The target was a RimJ/RimL family protein N-acetyltransferase from Propionibacteriales, possibly a single domain of it: MRLLRVPARLTTPRLVLRTWRAEDRPAFTALNADPMVMEHIMGTPMSQAESDQLAERIDEHWQERGYGLYAVELRSTGELAGFIGLHQHLAVPQEVEIGWRLAPSAWGRGLATEGAMAVRDLAYGQLRLRSLIAITVAANVRSVRVMEKLGMTYWRQVRFQEWLLTVYRGIPDAMTDTPSQAREGAR

The starting design was a 69-residue minibinder: MPLTAAEHQMLSFVSLLISLLRRKSRRGGSPSKKERDEVIAFLRGLLERNPDNPRIRRVLENLIREVEE

The predicted pose of the binder on its target:
Amino acid sequence: MRLLRVPARLTTPRLVLRTWRAEDRPAFTALNADPMVMEHIMGTPMSQAESDQLAERIDEHWQERGYGLYAVELRSTGELAGFIGLHQHLAVPQEVEIGWRLAPSAWGRGLATEGAMAVRDLAYGQLRLRSLIAITVAANVRSVRVMEKLGMTYWRQVRFQEWLLTVYRGIPDAMTDTPSQAREGAR
Amino acid sequence: MPLTAAEHQMLSFVSLLISLLRRKSRRGGSPSKKERDEVIAFLRGLLERNPDNPRIRRVLENLIREVEE
């Protein structure tokens, strides 16, 4: 088992970001089967077996890399609200991707931004990453808005087989030397 | 052609599964036959659930072939 390169647990004003527990699996299955969250994907909702396999791979990512996707718990209720964290994408394997997915009860409250900012700060600080990416579709206006609040901007398109992916990129504020760029990462 | 939301979500899950296999190969180890078979079974399940999307089918078929090697 590799040593963790980031804290196993951290808090924000409304969230606990932590590594996963076996008791998270029912809520994770519900998230992955929720048609509001996974609408139109894969033709049918994800099964419990498929969801459990993803949970095992998230755990393995933590073991192999010392970082990964955090389980997101609401401090007010103790409920699992989804995940926010770091992983790699097949199309851009040389970069680290920040990503998130929250249950509908957590939408429209600034929680994705709150958690993603904490993860971004870990990535630039403790992991000393020089950049982060995020991949999205243009129609996902909410995700693009979170990326912008993280100080990320359009970077480029990347081809993966026959697909063309839109990639946003951010860098640490300490690596920018212009006054206007220094303010984009401010809270 | 722009990526659809379904294609994006699918590729995110597939990236989690396959990136770990590739990392183990690069570190001089090999994923077990069981690990590869589990990933292939997940990919085939996605393939069976997406009969009306030829773009998804072609990408999944290529990924299955790569994992089998």

The binder's first helix lay across the site, meeting target residues Met38, Leu54, His89, Leu90 and Trp163. Its second helix faced target Glu50 to Arg57, and its third faced Gln161 to Trp163. All structures and binding effects described here were computed, not measured. Each round altered the parent sequence, the best design up to that point. Replaced residues belong to the binder, and the residues they contacted belong to the target.

## Round 1: M10V

Met10, in the first helix, packed against target Trp163. With M10V the design was predicted to bind more tightly, and it became the parent sequence. Valine kept that contact, while binder Ala5 reached target His40 and binder Gln9 gained hydrogen bonds to the backbone of His40 and Ile41. The shorter side chain may have let the helix settle closer to this loop.

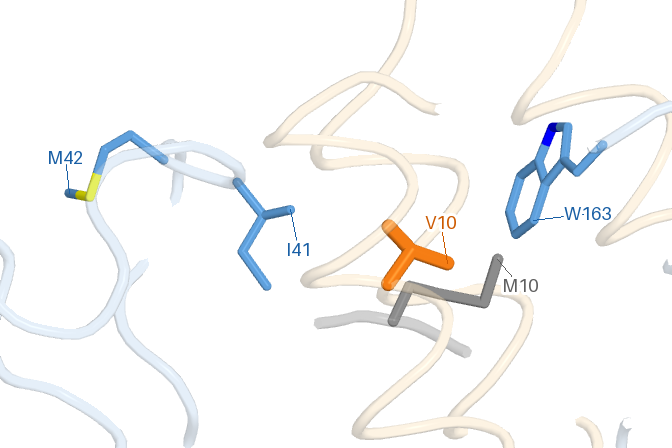
M10V beside target Ile41, Met42 and Trp163, with the old side chain gray, the new one orange and target residues blue. The close-ups each come from a single predicted structure, whose polar contacts are dashed; only those that persist from model to model count as bonds in the text.

## Round 2: A6N

Ala6 rested on target His40. The A6N variant was inferior by the score and was discarded. Asparagine packed on Ile41 instead, and the newly acquired contacts of binder Ala5 and Gln9 disappeared. A larger, polar group probably disturbed the close fit against the loop.

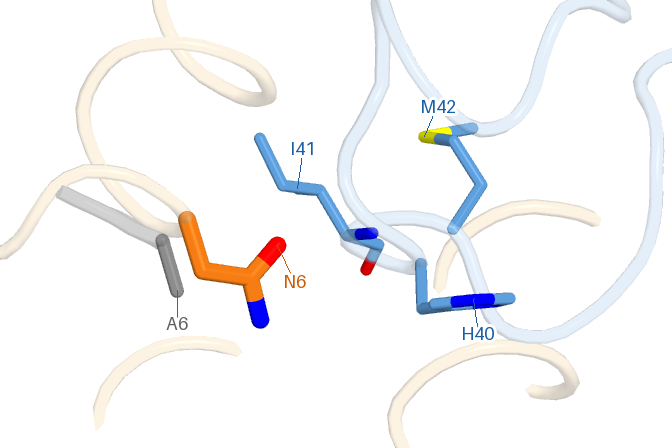
A6N with target His40, Ile41 and Met42.

## Round 3: L3M/R23E

Leu3, in the N-terminal loop, packed on target Val137, Trp163 and Leu165, while Arg23 sat near the like-charged target Arg65. L3M/R23E was superior by the score and was carried forward. Met3 left Val137 but formed a backbone-to-backbone hydrogen bond with Leu164, and Glu23 only grazed Arg65 and Gln88. Binder Glu7 and Ser19 gained hydrogen bonds to target Trp163 and His87, respectively. Either the backbone pairing or relief of charge repulsion could explain the gain.

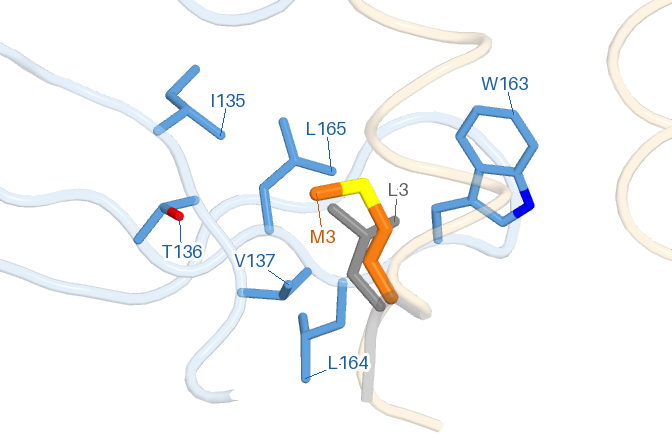
L3M with target Val137, Trp163, Leu164 and Leu165.

## Round 4: F13E/S19I

Phe13 packed among target Met38, Met46, Leu54 and Arg101, and Ser19 hydrogen-bonded to His87 and the Gln88 backbone. Predicted binding was far weaker with F13E/S19I, so the parent sequence stood. Glu13 made little contact, and Ile19 packed on Gln88, His89 and Leu90 without serine's hydrogen bonds. Placing a charge in a largely hydrophobic pocket was plausibly costly, although either replacement could have been responsible.

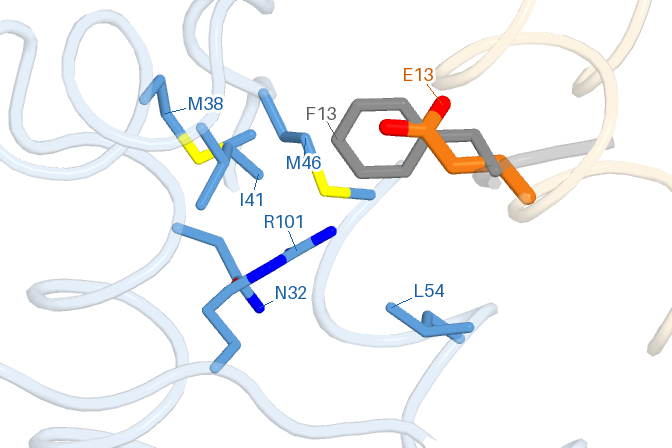
F13E with target Met38, Met46, Leu54 and Arg101.

## Round 5: E7K/E23L

Glu7 packed on and hydrogen-bonded to target Trp163, whereas Glu23 lay at the edge of Arg65 and Gln88. E7K/E23L proved far inferior by the score and was dropped. The complex could not be modelled reliably, leaving no contacts to explain the loss. The pair removed both negative charges and added a positive one, which may have mattered.

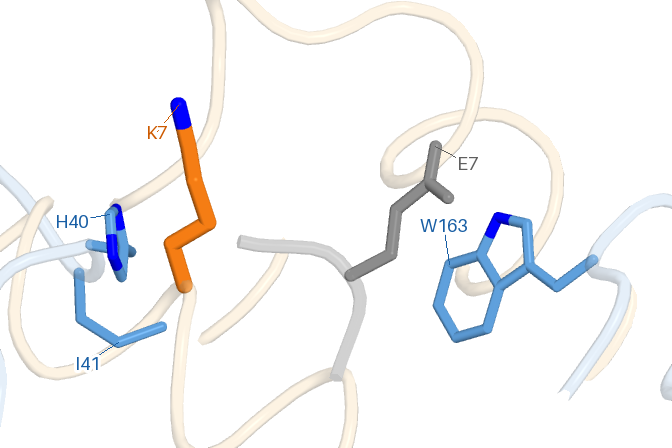
E7K, laid onto the parent's pose, near target His40, Ile41 and Trp163.

## Round 6: S15D/I18N

Ser15 touched target His89 and hydrogen-bonded to the Leu90 backbone, and Ile18 packed on Leu90. The S15D/I18N design was predicted to bind more weakly and was not kept. Asp15 added a hydrogen bond to His87 but approached the like-charged Glu97, and binder Ser19 lost its hydrogen bonds. Asn18 still met Leu90, now with a polar group. Repulsion and poorer hydrophobic packing were both plausible causes.

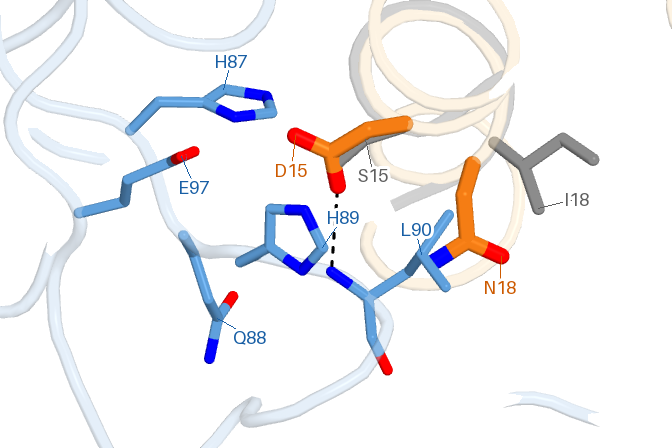
S15D/I18N with target His87, His89, Leu90 and Glu97.

## Round 7: F13Y/F42Y

Phe13 occupied the pocket around target Met38 and Leu54, and Phe42, in the second helix, covered target Met46, Glu50, Gln53 and Leu54. F13Y/F42Y added a hydroxyl to each ring. It was far inferior by the score and was set aside. Tyr13 kept its packing and hydrogen-bonded to Arg101, but Tyr42 touched only Gln53. The new bond apparently could not offset lost packing or the cost of burying a hydroxyl.

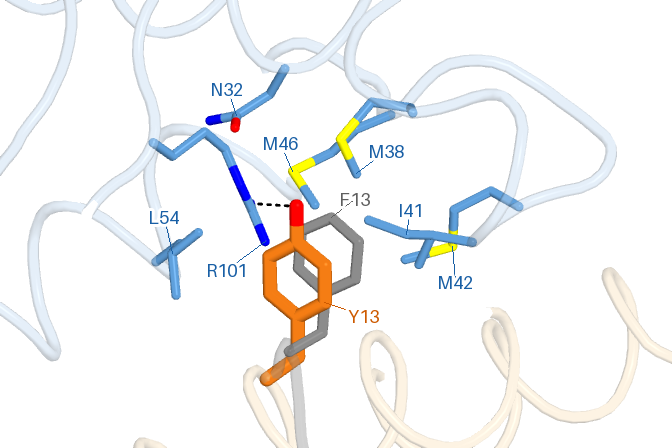
F13Y with target Met38, Met46, Leu54 and Arg101.

## Round 8: L21I/V59A

Leu21 scarcely reached target Arg57, while Val59, in the third helix, packed on Phe160, Gln161 and Trp163. Much weaker binding was predicted for L21I/V59A, which was rejected. Ile21 remained peripheral, but Ala59 lost Phe160 and a backbone hydrogen bond to Gln161. Alanine may have been too small for this aromatic surface, though the β-branched isoleucine could also have strained the first helix.

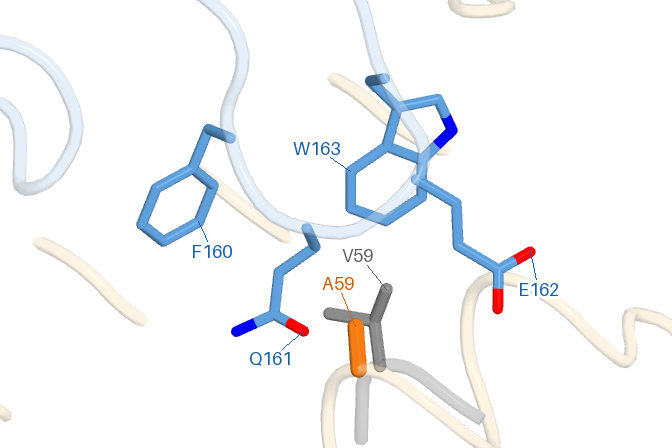
V59A with target Phe160, Gln161 and Trp163.

## Round 9: A6P/L17R

Ala6 lay against target His40, and Leu17 against Gln53. The score placed A6P/L17R far below the parent sequence, which was retained. Pro6 hardly touched the His40 loop, and Arg17 packed against the like-charged Arg57. Proline, lacking a backbone NH, may have distorted the start of the helix, and the arginine probably introduced repulsion.

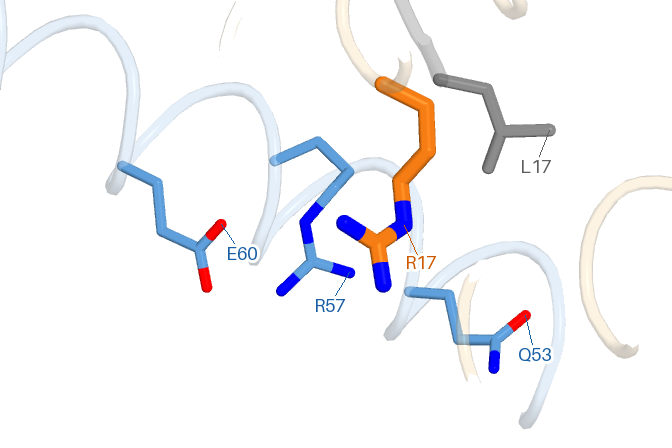
L17R with target Gln53, Arg57 and Glu60.

## Round 10: E7V/L21D

Glu7 made its hydrogen bond and packing contact with target Trp163, and Leu21 only brushed Arg57. E7V/L21D was predicted to bind far more weakly and was abandoned. Val7 packed on Trp163 without the hydrogen bond, Asp21 remained marginal, and binder Met3 lost its backbone pairing with target Leu164. Leu21 may have supported the binder's own fold, a role poorly suited to aspartate.

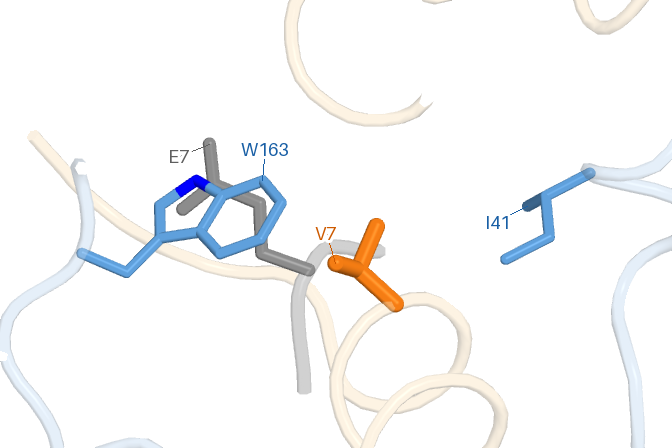
E7V with target Ile41 and Trp163.

## Round 11: L11K/L21N

Leu11 was enclosed by target His89, Phe160, Trp163 and Leu165, in contrast to Leu21 with its faint contact to Arg57. L11K/L21N was far inferior by the score and went no further. No dependable binding arrangement emerged. Swapping both leucines for polar residues might have compromised the interface, the fold or both.

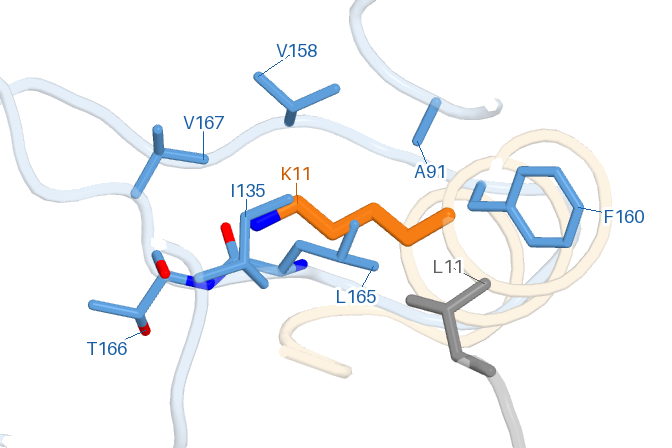
L11K, laid onto the parent's pose, near target Ile135, Phe160 and Leu165.

## Round 12: F13I/V14L

Phe13 contacted target Met38, Met46, Leu54 and Arg101, while Val14 barely reached Leu90. Tighter binding was predicted for F13I/V14L, and it became the parent sequence. Ile13 packed on Met38, Ile41 and Leu54, Leu14 extended to Trp163, and binder Leu17 regained contact with target Leu54. This redistributed hydrophobic packing seemed to outweigh the lost hydrogen bonds from binder Glu7 to Trp163 and Ser19 to His87, although neither replacement was tested alone.

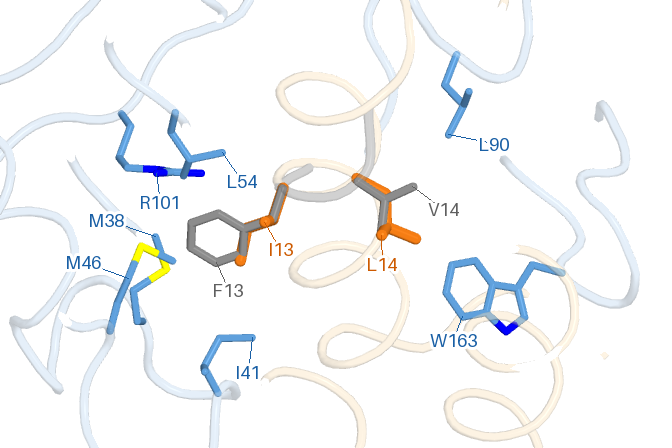
F13I/V14L with target Met38, Ile41, Leu54, Leu90 and Trp163.

## Round 13: L11K

Leu11 still packed on target His89, Phe160, Trp163 and Leu165. On its own, L11K was inferior by the score, and the leucine stayed. Lysine formed a salt bridge with Glu97 but kept only Trp163 among its packing partners. The ion pair apparently did not repay the loss of hydrophobic contact.

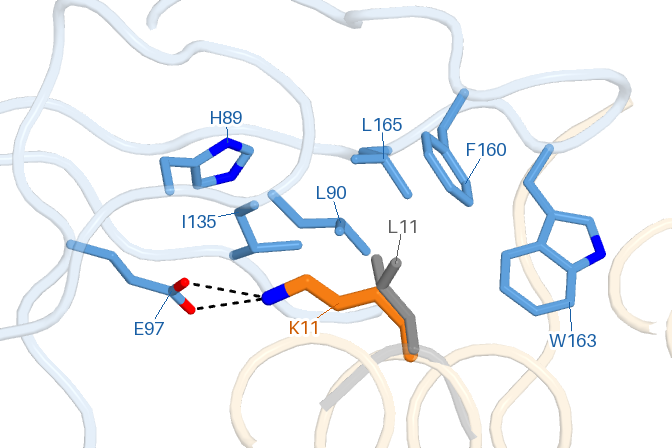
L11K with target His89, Glu97, Phe160, Trp163 and Leu165.

## Round 14: E7W/S19K

Glu7 now simply packed on target Trp163, while Ser19 hydrogen-bonded to the Gln88 backbone and touched Leu90. E7W/S19K was predicted to bind much more weakly and was not adopted. The binder's placement was too uncertain to interpret. Both new side chains were larger, so crowding was one possibility.

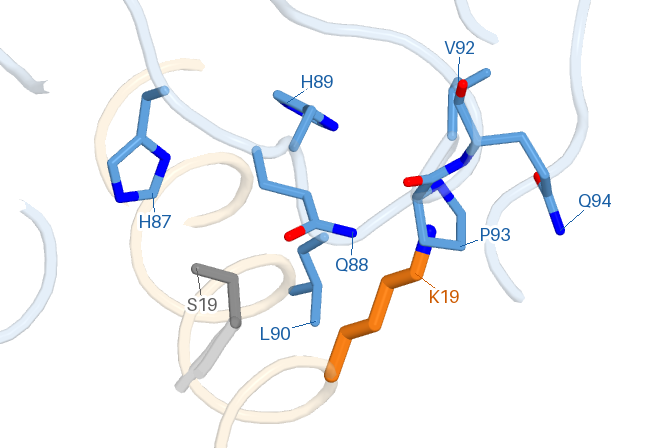
S19K, laid onto the parent's pose, near target His87, Gln88 and Leu90.

## Round 15: G45Y

Gly45, in the second helix, had only glancing contact with target Glu50. By the score, G45Y was inferior, and the parent sequence was unchanged. Tyrosine packed on Glu50 and hydrogen-bonded to the Met46 backbone. These added contacts did not account for the decline.

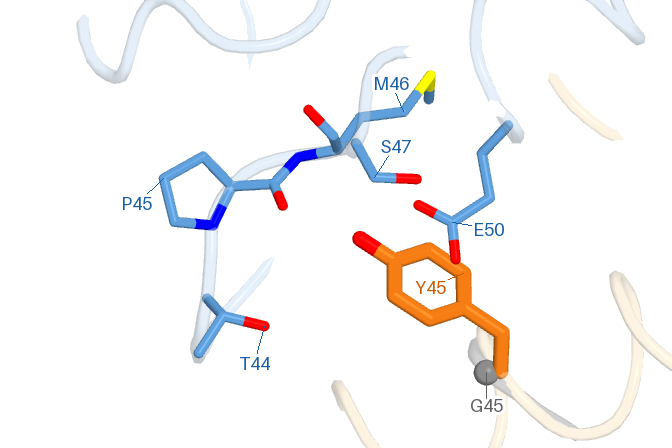
G45Y with target Pro45, Met46 and Glu50.

## Round 16: E7Y

Glu7 rested against target Trp163. The single replacement E7Y was far inferior by the score and was discarded. No reliable pose was obtained. Since every replacement tried here, whether larger or smaller, accompanied a large loss, glutamate's charge or shape may have mattered more than its modest contacts suggested.

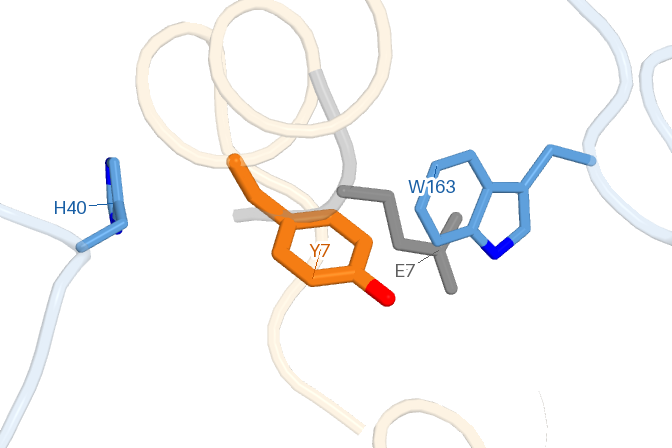
E7Y, laid onto the parent's pose, near target His40 and Trp163.

## The resulting design

The best design came from round 12 and carried L3M/M10V/F13I/V14L/R23E: MPMTAAEHQVLSILSLLISLLREKSRRGGSPSKKERDEVIAFLRGLLERNPDNPRIRRVLENLIREVEE

It was far superior to the starting design by the score, and its interface was predicted with confidence.

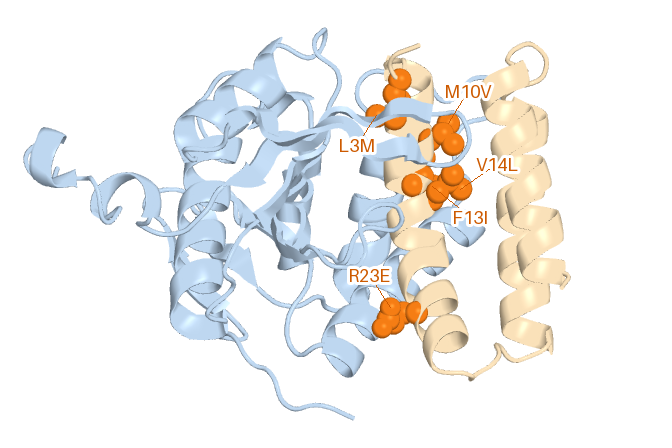
The final complex, with the target pale blue, the binder pale orange and side chains that differ from the start as orange spheres.

## What the predictions favored

The predictions favored hydrophobic packing around target Phe160, Trp163 and Leu165, supplied by binder Met3, Val10, Leu11, Leu14 and Val59. The patch at target Met38, Ile41 and Leu54 suited a nonpolar residue at binder position 13, with Phe42 also covering Leu54. A small Ala6 appeared to let binder Gln9 hydrogen-bond to the backbone of the target's His40 loop. Along target Gln88 to Leu90, the preferred design kept small hydrogen-bonding serines at positions 15 and 19 and a hydrophobic Ile18. Binder Glu23 ultimately formed a salt bridge with target Arg65.

Single replacements argued against asparagine at binder position 6, tyrosine at 7 or 45, and lysine at 11. Paired replacements, which gave less certain evidence, argued against polar groups at 13, shrinking Val59, altering Leu21, and placing like charges beside target Arg57 or Glu97. Overall, the predictions favored keeping Glu7 and preserving close nonpolar packing over trading it for a new hydrogen bond or salt bridge.